# Replacements in a nanobody against CMP-N-acetylneuraminic acid synthetase

The target was CMP-N-acetylneuraminic acid synthetase from Pseudomonadota.

Target sequence: MHSDVIALIPARAGSKGLPGKNIRDLCGKPLYRHSVDAAIEAGISKIYISTDIEEIFSHSLPNGVSVVRRPLEFAQDTTTMAEVLLEFLDTTHRGGATVVLLQPTSPLRRPDHIQAGLRLFSTGDCSLVMSVCEANSGVLKWGQVAGDRFQTLSDPRFCFANRQYLPPVYRPNGALYVFDADTFRTNRDFSAASIKVVQMSKEESLDVDTLDDFGKCETAISQRLSQ

Starting nanobody, numbered sequentially along the chain: EVQLQASGGGFVQPGGSLRLSCAASGSTSNIYLMGWFRQAPGKEREFVSAISLYSDGISYYADSVKGRFTISRDNSKNTVYLQMNSLRAEDTATYYCAPVSDYYPRPLYDYWGQGTQVTVSS

The two are predicted to dock like this:
């Protein structure tokens, strides 16, 4: 009947773009803490940080937050999201749970985005809720090249349409995923998922990779608190 | 659980100054922002100012008080201060201190302690 709700925050040490970014200060707290605190404010009582960052194990964290060691082989640049999720579920034996995946590089995602995701998932007519933002519809014109042939990604008529006649498109922004732990362990990815979405603005969808991205996030946080 | 006590209100003439104090006891380990809200009679409660309790001490101000009010903290006393200068009649309100949401200019919790009255009148 009911399912446990847990949050998972994957925070790895390695980053070629910005070393140590997950523990770098953003507006008075480490980057990863913005996702932890959003989960707490959204009402999630069981929060897991999967990490290879030794410093996080010494941080003072709220009740209900557990730090789980991520093996190095699952913390590499080539490690997929599915591999991180499966390792976490296998290590912690978390069956019978609804998982809320919160990537720490999305610090502008808010508690009400998390709450909306949980409400949508609770309808029981989807296997995944993910967050999206509006993207450039020009992607509908794109294709792959195989030899000297062009293979369209979408309806071939879009390749020749004026931009104002292209339908709106959305992209996953990586900020929120809500799914059932046991279903994910069985399917091992989201390729067969029935998907509902939480829409976020482009500003809220900022993914932190560089020092410039940190500056943009600082500005956005300052503006939302200065209203 | 954190317990907060606001004090330092009073009567002051326009252009005057007051300093409010918010003493915290109990655990603040889960609280990153502390700050001030105010409510004038017949008006909705509004955000005034917040300060980070951690390393950078970043301060935030509502547009209506920016440049006149200064928030500060003394971690050795677990106390946050609001220095209010160049006070105006529209600053008359009950002032409350509270933990502040990291995501919205609103209190982190949905309850308030006693406030401290500030009255600006000639």
């Amino acid at each position: 009947m009911h399912s446990d709700v847990i949050a998972l925050i994957p925070a790895r040490a390695g980053s070629k773009g910005l070393p140590g970014k997950n523990i770098r200060d953003l507006c008075g707290k480490p980057l990863y803490r913005h996702s932890v605190d959003a989960a707490i404010e959204a009402g999630i009582s069981k929060i897991y940080i999967s990490t290879d960052i030794e410093e996080i194990f010494s941080h003072s964290l709220p009740n209900g937050v557990s730090v789980v060691r991520r093996p190095l082989e699952f913390a590499q640049d080539t490690t997929t999201m599915a591999e991180v999720l499966l390792e976490f579920l296998d290590t912690t034996h978390r069956g019978g749970a609804t998982v809320v995946l919160l990537q720490p590089t999305s610090p502008l995602r808010r508690p009400d985005h998390i709450q909306a995701g949980l409400r949508l998932f609770s309808t029981g007519d989807c296997s995944l809720v993910m967050s999206v933002c509006e993207a450039n519809s020009g992607v509908l014109k794109w294709g792959q090249v195989a030899g000297d042939r062009f293979q369209t990604l979408s309806d071939p008529r879009f390749c020749f349409a004026n931009r104002q006649y292209l339908p709106p498109v959305y992209r996953p922004n990586g900020a929120l995923y809500v799914f059932d732990a046991d279903t994910f362990r069985t399917n091992r990815d989201f390729s067969a998922a029935s998907i509902k979405v939480v829409q976020m603005s482009k500003e809220e969808s900022l993914d932190v990779d560089t020092l410039d991205d940190f500056g943009k996030c600082e500005t956005a946080i300052s503006q939302r608190l200065s209203q | 659980e954190v317990q907060l006590q606001a004090s330092g209100g009073g009567f002051v003439q326009p252009g005057g100054s007051l300093r409010l104090s918010c003493a915290a006891s109990g655990s603040t380990s889960n609280i990153y922002l502390m700050g001030w809200f105010r409510q004038a009679p017949g008006k909705e409660r509004e955000f005034v100012s917040a300060i980070s309790l951690y390393s950078d001490g970043i301060s935030y101000y509502a547009d209506s008080v920016k440049g006149r009010f200064t928030i500060s903290r003394d971690n050795s006393k677990n106390t946050v201060y609001l220095q209010m200068n160049s006070l105006r009649a529209e600053d008359t309100a009950t002032y409350y201190c509270a933990p502040v949401s990291d995501y919205y200019p609103r209190p982190l919790y949905d309850y308030w302690g006693q406030g401290t009255q500030v009255t600006v009148s000639s």

All structures were computer models, and the effects on binding were predicted from them rather than measured.

## 1. Y32→E

The replacement Y32→E in CDR1 was predicted to weaken binding greatly, so the starting design remained the reference, the best design so far. The tyrosine had rested against target K29, R33 and D37 and hydrogen-bonded to R33. The mutant could not be placed reliably on the target. Glutamate might seem a good partner for the two basic residues, but it probably gave up useful ring packing while bringing a negative charge near target D37.

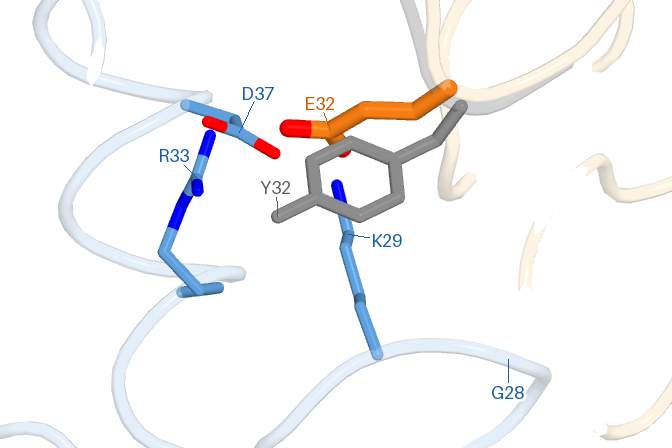
Y32→E laid onto the reference pose near target K29, R33 and D37, with the old side chain gray, the new one orange and target residues blue. These views use one predicted model apiece and draw its polar contacts as dashes; the description keeps to bonds found in a majority of the models.

## 2. Y104→F

With Y104→F in CDR3, predicted binding was weaker, and the tyrosine was kept. Its ring had lain against target R110, P111 and D112, with a hydrogen bond to D112. No dependable binding mode emerged for the mutant, but phenylalanine lacks only the hydroxyl, which suggested that this polar group mattered.

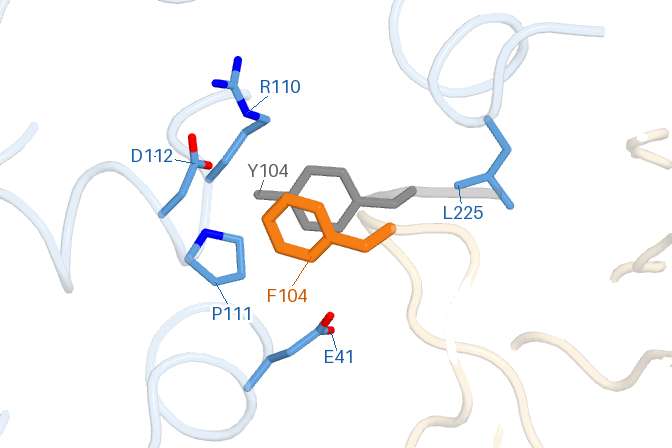
Y104→F beside target R110, P111 and D112.

## 3. P105→R

P105→R in CDR3 was predicted to strengthen binding greatly, and this mutant became the reference. Proline had touched only target L225. Arginine kept that contact, reached Q227 and hydrogen-bonded to the backbone of L225 and S226. A long side chain tipped with hydrogen-bond donors plausibly suited the exposed carbonyls at this end of the target chain.

Other binder residues adjusted. Y54 met target G28, Y60 traded packing against S222 for a hydrogen bond to its backbone, Y103 shifted from D37 to R110, and Y32 lost its packing against R33.

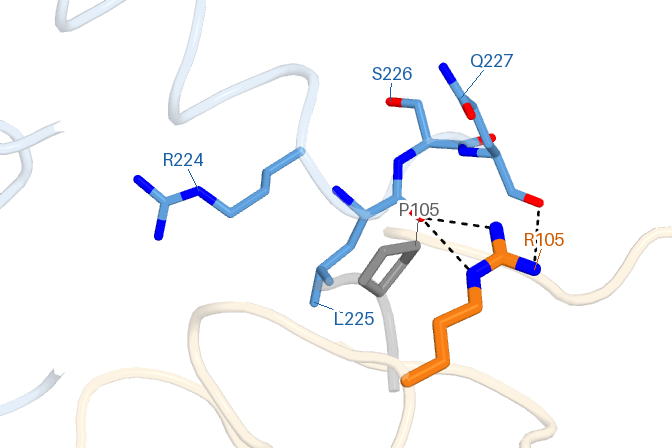
P105→R with target R224, L225, S226 and Q227.

## 4. R105→A

Predicted binding was much weaker after R105→A, and the arginine stayed. Alanine only grazed target R224 and L225, losing the hydrogen bonds to the target backbone and the contact with Q227. New contacts elsewhere, including a hydrogen bond from binder D56 to the backbone of target G28, apparently could not compensate.

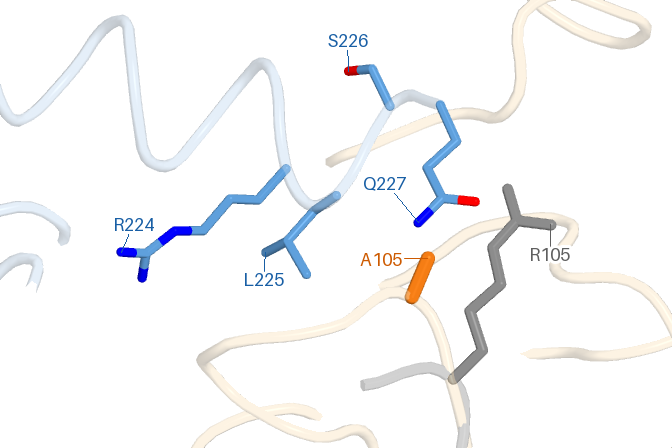
R105→A with target R224, L225, S226 and Q227.

## 5. Y103→S

The CDR3 replacement Y103→S was predicted to be very harmful and was dropped. In the reference, Y103 sat among target A38, R110, P111 and R224, hydrogen-bonding through its hydroxyl to the backbone of H34 and through its own backbone to R110. The mutant had no trustworthy placement. Serine also carries a hydroxyl, but was presumably too short to fill this space or reach H34.

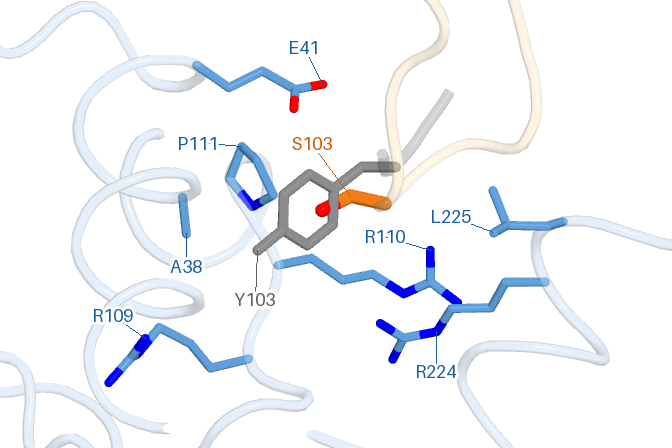
Y103→S among target A38, R110, P111 and R224.

## 6. R105→G

R105→G was predicted to weaken binding severely, leaving the reference unchanged. Glycine had no side chain to reproduce the arginine's contacts with target L225, S226 and Q227, and the mutant's position on the target was uncertain. Added loop flexibility may have contributed, although the alanine mutant suggested that losing the long side chain was enough.

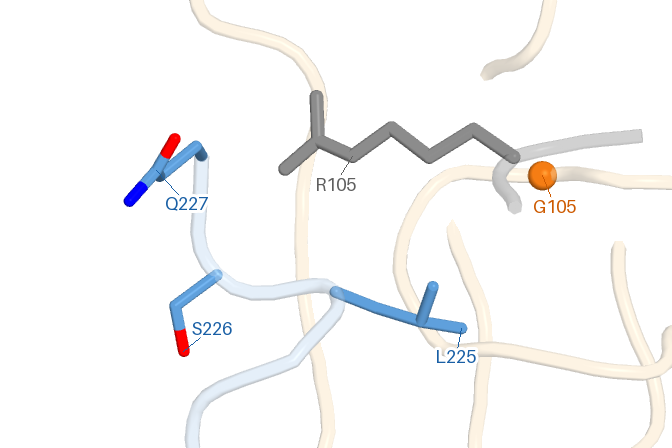
R105→G laid onto the reference pose beside target L225, S226 and Q227.

## 7. N30→D and D102→I

Together, N30→D in CDR1 and D102→I in CDR3 made predicted binding much weaker, and neither was kept. Binder N30 had hydrogen-bonded to target R33 and touched P62. Binder D102 had formed a salt bridge with target K29 and a backbone hydrogen bond to R224, while lying close to the like charge of D37. A branched, nonpolar isoleucine may have fitted these polar surroundings poorly, but with two replacements and no reliable complex, this mutant alone could not identify the cause.

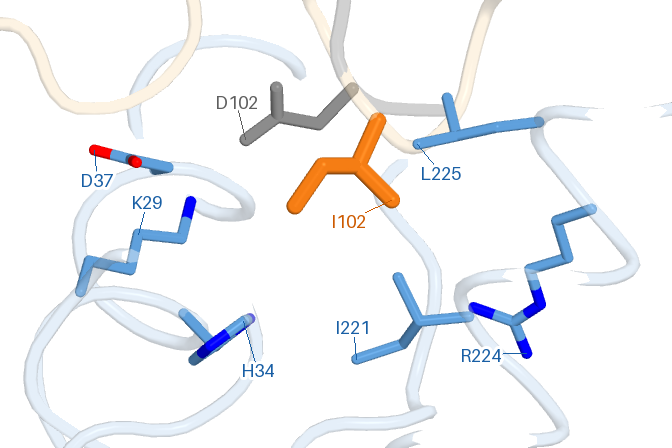
D102→I near target K29, H34, D37 and R224.

## 8. L33→M

L33→M in CDR1 was predicted to be harmless but brought no clear gain, so leucine was retained. It had only brushed target L225, whereas methionine made fuller contact, and binder Y60 gained packing against target S222. The added contact may have been too modest to repay the cost of ordering a flexible side chain.

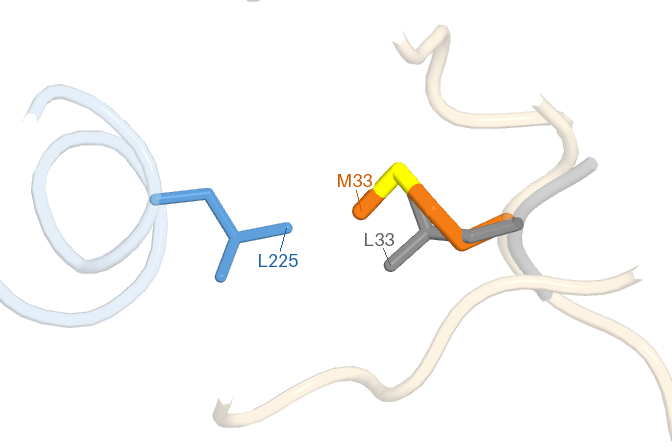
L33→M next to target L225.

## 9. Y54→I and Y103→W

Combining Y54→I in CDR2 with Y103→W was predicted to be strongly harmful, and the reference stood. Binder Y54 had lain against target G28, while Y103 had occupied the space between target A38, R110, P111 and R224. The mutant did not settle into a convincing complex. Tryptophan may have been too bulky, and it lacked the hydroxyl that had bonded to the target H34 backbone, though the replacement at 54 could also have been responsible.

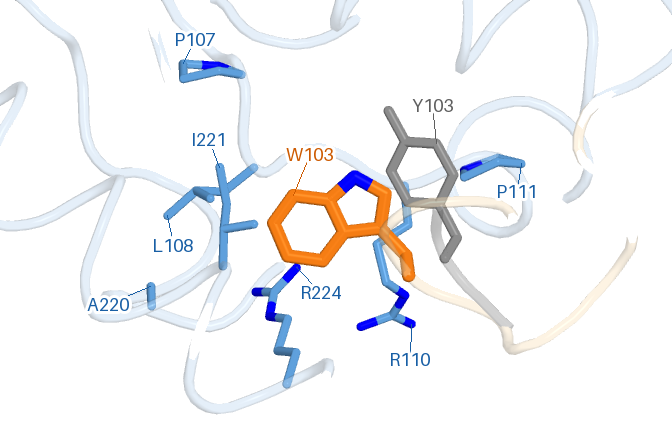
Y103→W among target R110, P111, I221 and R224.

## 10. D102→N

D102→N was predicted to be helpful, and the mutant became the new reference. Asparagine kept the backbone hydrogen bond to target R224 and added one to E41. It gave up the salt bridge with K29 but also removed the repulsion with D37, which suggested that a neutral, polar residue better suited this patch of mixed charge.

Elsewhere, binder Y54 reached target K29, D56 met C27, and Y60 hydrogen-bonded to the I221 backbone. Binder R106 lost its salt bridge with target E41, so the predicted gain came despite lost charge pairing.

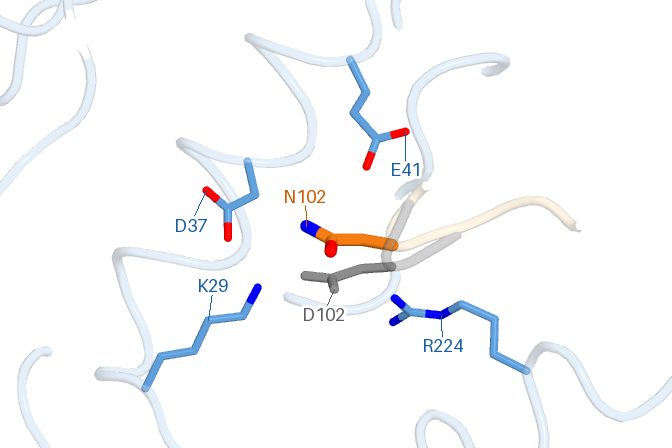
D102→N with target K29, D37, E41 and R224.

## 11. N30→D

On its own, N30→D left predicted binding about the same and was not carried forward. The hydrogen bond to target R33 became a salt bridge, and the contact with P62 persisted. Salt bridges often add little when water competes for both charges. The result pointed toward D102→I as the trouble in mutant 7, although the reference had since changed.

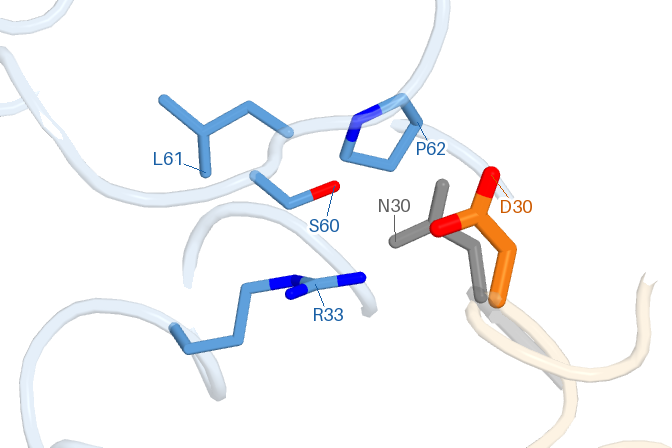
N30→D beside target R33 and P62.

## 12. Y32→W and S59→I

The pair Y32→W and S59→I was predicted to have little net effect, and the reference was kept. By now binder Y32 only skimmed target C27, K29 and I221. Tryptophan rested against I221 and hydrogen-bonded to the C27 backbone, while CDR2 position 59 made no lasting target contact before or after. The contacts did not explain the lack of gain.

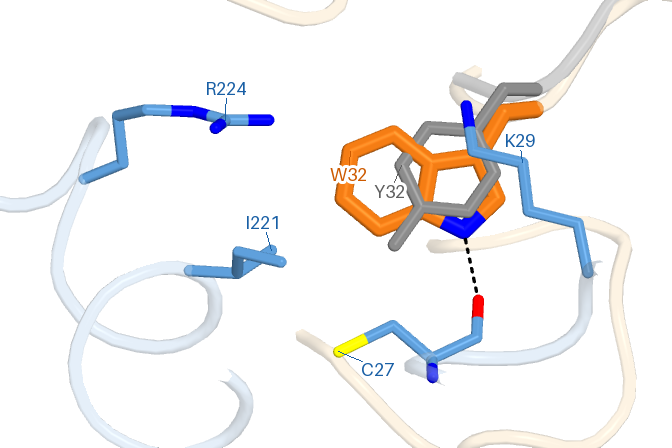
Y32→W near target C27, K29, I221 and R224.

## 13. Y32→W and G57→D

When Y32→W came with G57→D in CDR2, predicted binding was stronger, and both replacements entered the reference. Tryptophan again bonded to the target C27 backbone, and now lay against C27 and K29 as well as I221. Binder S55 met target C27, Y60 reached S226, and N102 hydrogen-bonded to D37, while the contacts of Y54 with K29 and D56 with C27 disappeared.

Position 57 had no persistent target contact as either residue. Aspartate may have influenced the shape of CDR2 and helped seat the indole, but neither replacement was tested alone, so the credit belonged to the pair.

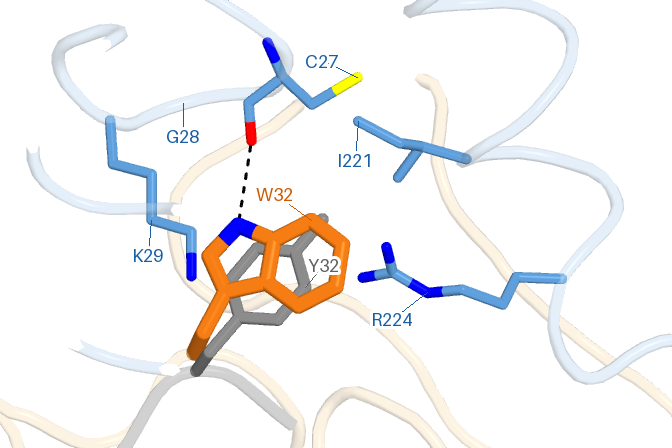
Y32→W with target C27, G28, K29 and I221.

## 14. S29→E and W32→N

The CDR1 replacements S29→E and W32→N were together predicted to weaken binding and were discarded. Binder position 29 made only glancing contact with target S60 in either form. Asparagine at 32 still touched target K29 and gained a hydrogen bond to D37, but lost C27 and I221. Binder N102 meanwhile switched a hydrogen bond from target D37 to E41. Loss of the broad indole surface seemed the likelier cause, though it was not isolated.

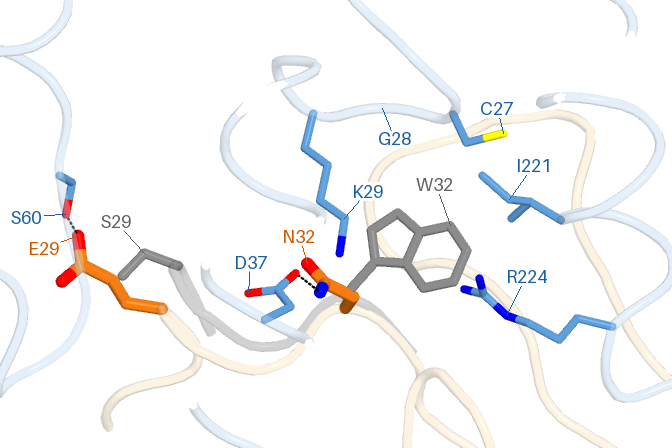
W32→N and S29→E with target C27, K29, D37, S60 and I221.

## The best design and what the target favored

Mutant 13 was the best overall, carrying Y32→W, G57→D, D102→N and P105→R. Its predicted binding was much stronger than that of the starting nanobody, and its interface was modelled with confidence.

Final sequence: EVQLQASGGGFVQPGGSLRLSCAASGSTSNIWLMGWFRQAPGKEREFVSAISLYSDDISYYADSVKGRFTISRDNSKNTVYLQMNSLRAEDTATYYCAPVSNYYRRPLYDYWGQGTQVTVSS

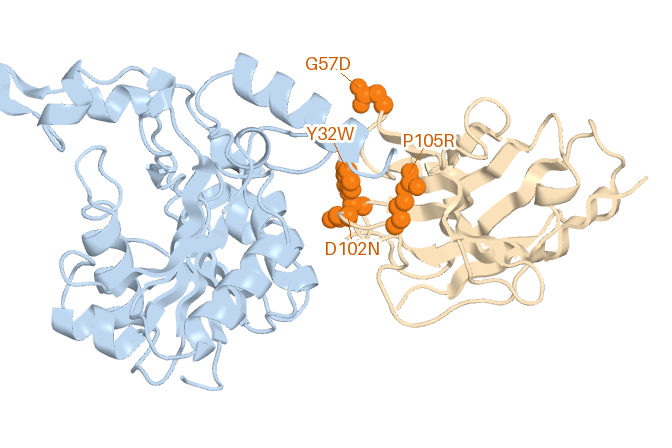
The whole final complex, with the target pale blue, the binder pale orange and side chains that differ from the start as orange spheres.

The predictions favored an interface built around binder positions 102 to 105 in CDR3. They preferred a neutral amide at 102 beside target D37, tyrosine at 103 reaching the H34 backbone, tyrosine at 104 bonding to D112, and a long hydrogen-bond donor, arginine, at 105 against L225. Outside that loop, they leaned toward a large aromatic residue at 32 between target C27, K29 and I221, with tryptophan predicted to help when accompanied by binder D57. Framework Y60 lay along target residues 221 to 226 but was never varied.

The predictions argued against shortening binder 103 or 105, removing the hydroxyl at 104 and placing an acid at 32. Less certainly, since they came in double mutants, isoleucine at 102, tryptophan at 103 and asparagine at 32 were also disfavored. An extra salt bridge at 30 or closer packing at 33 brought no clear predicted benefit.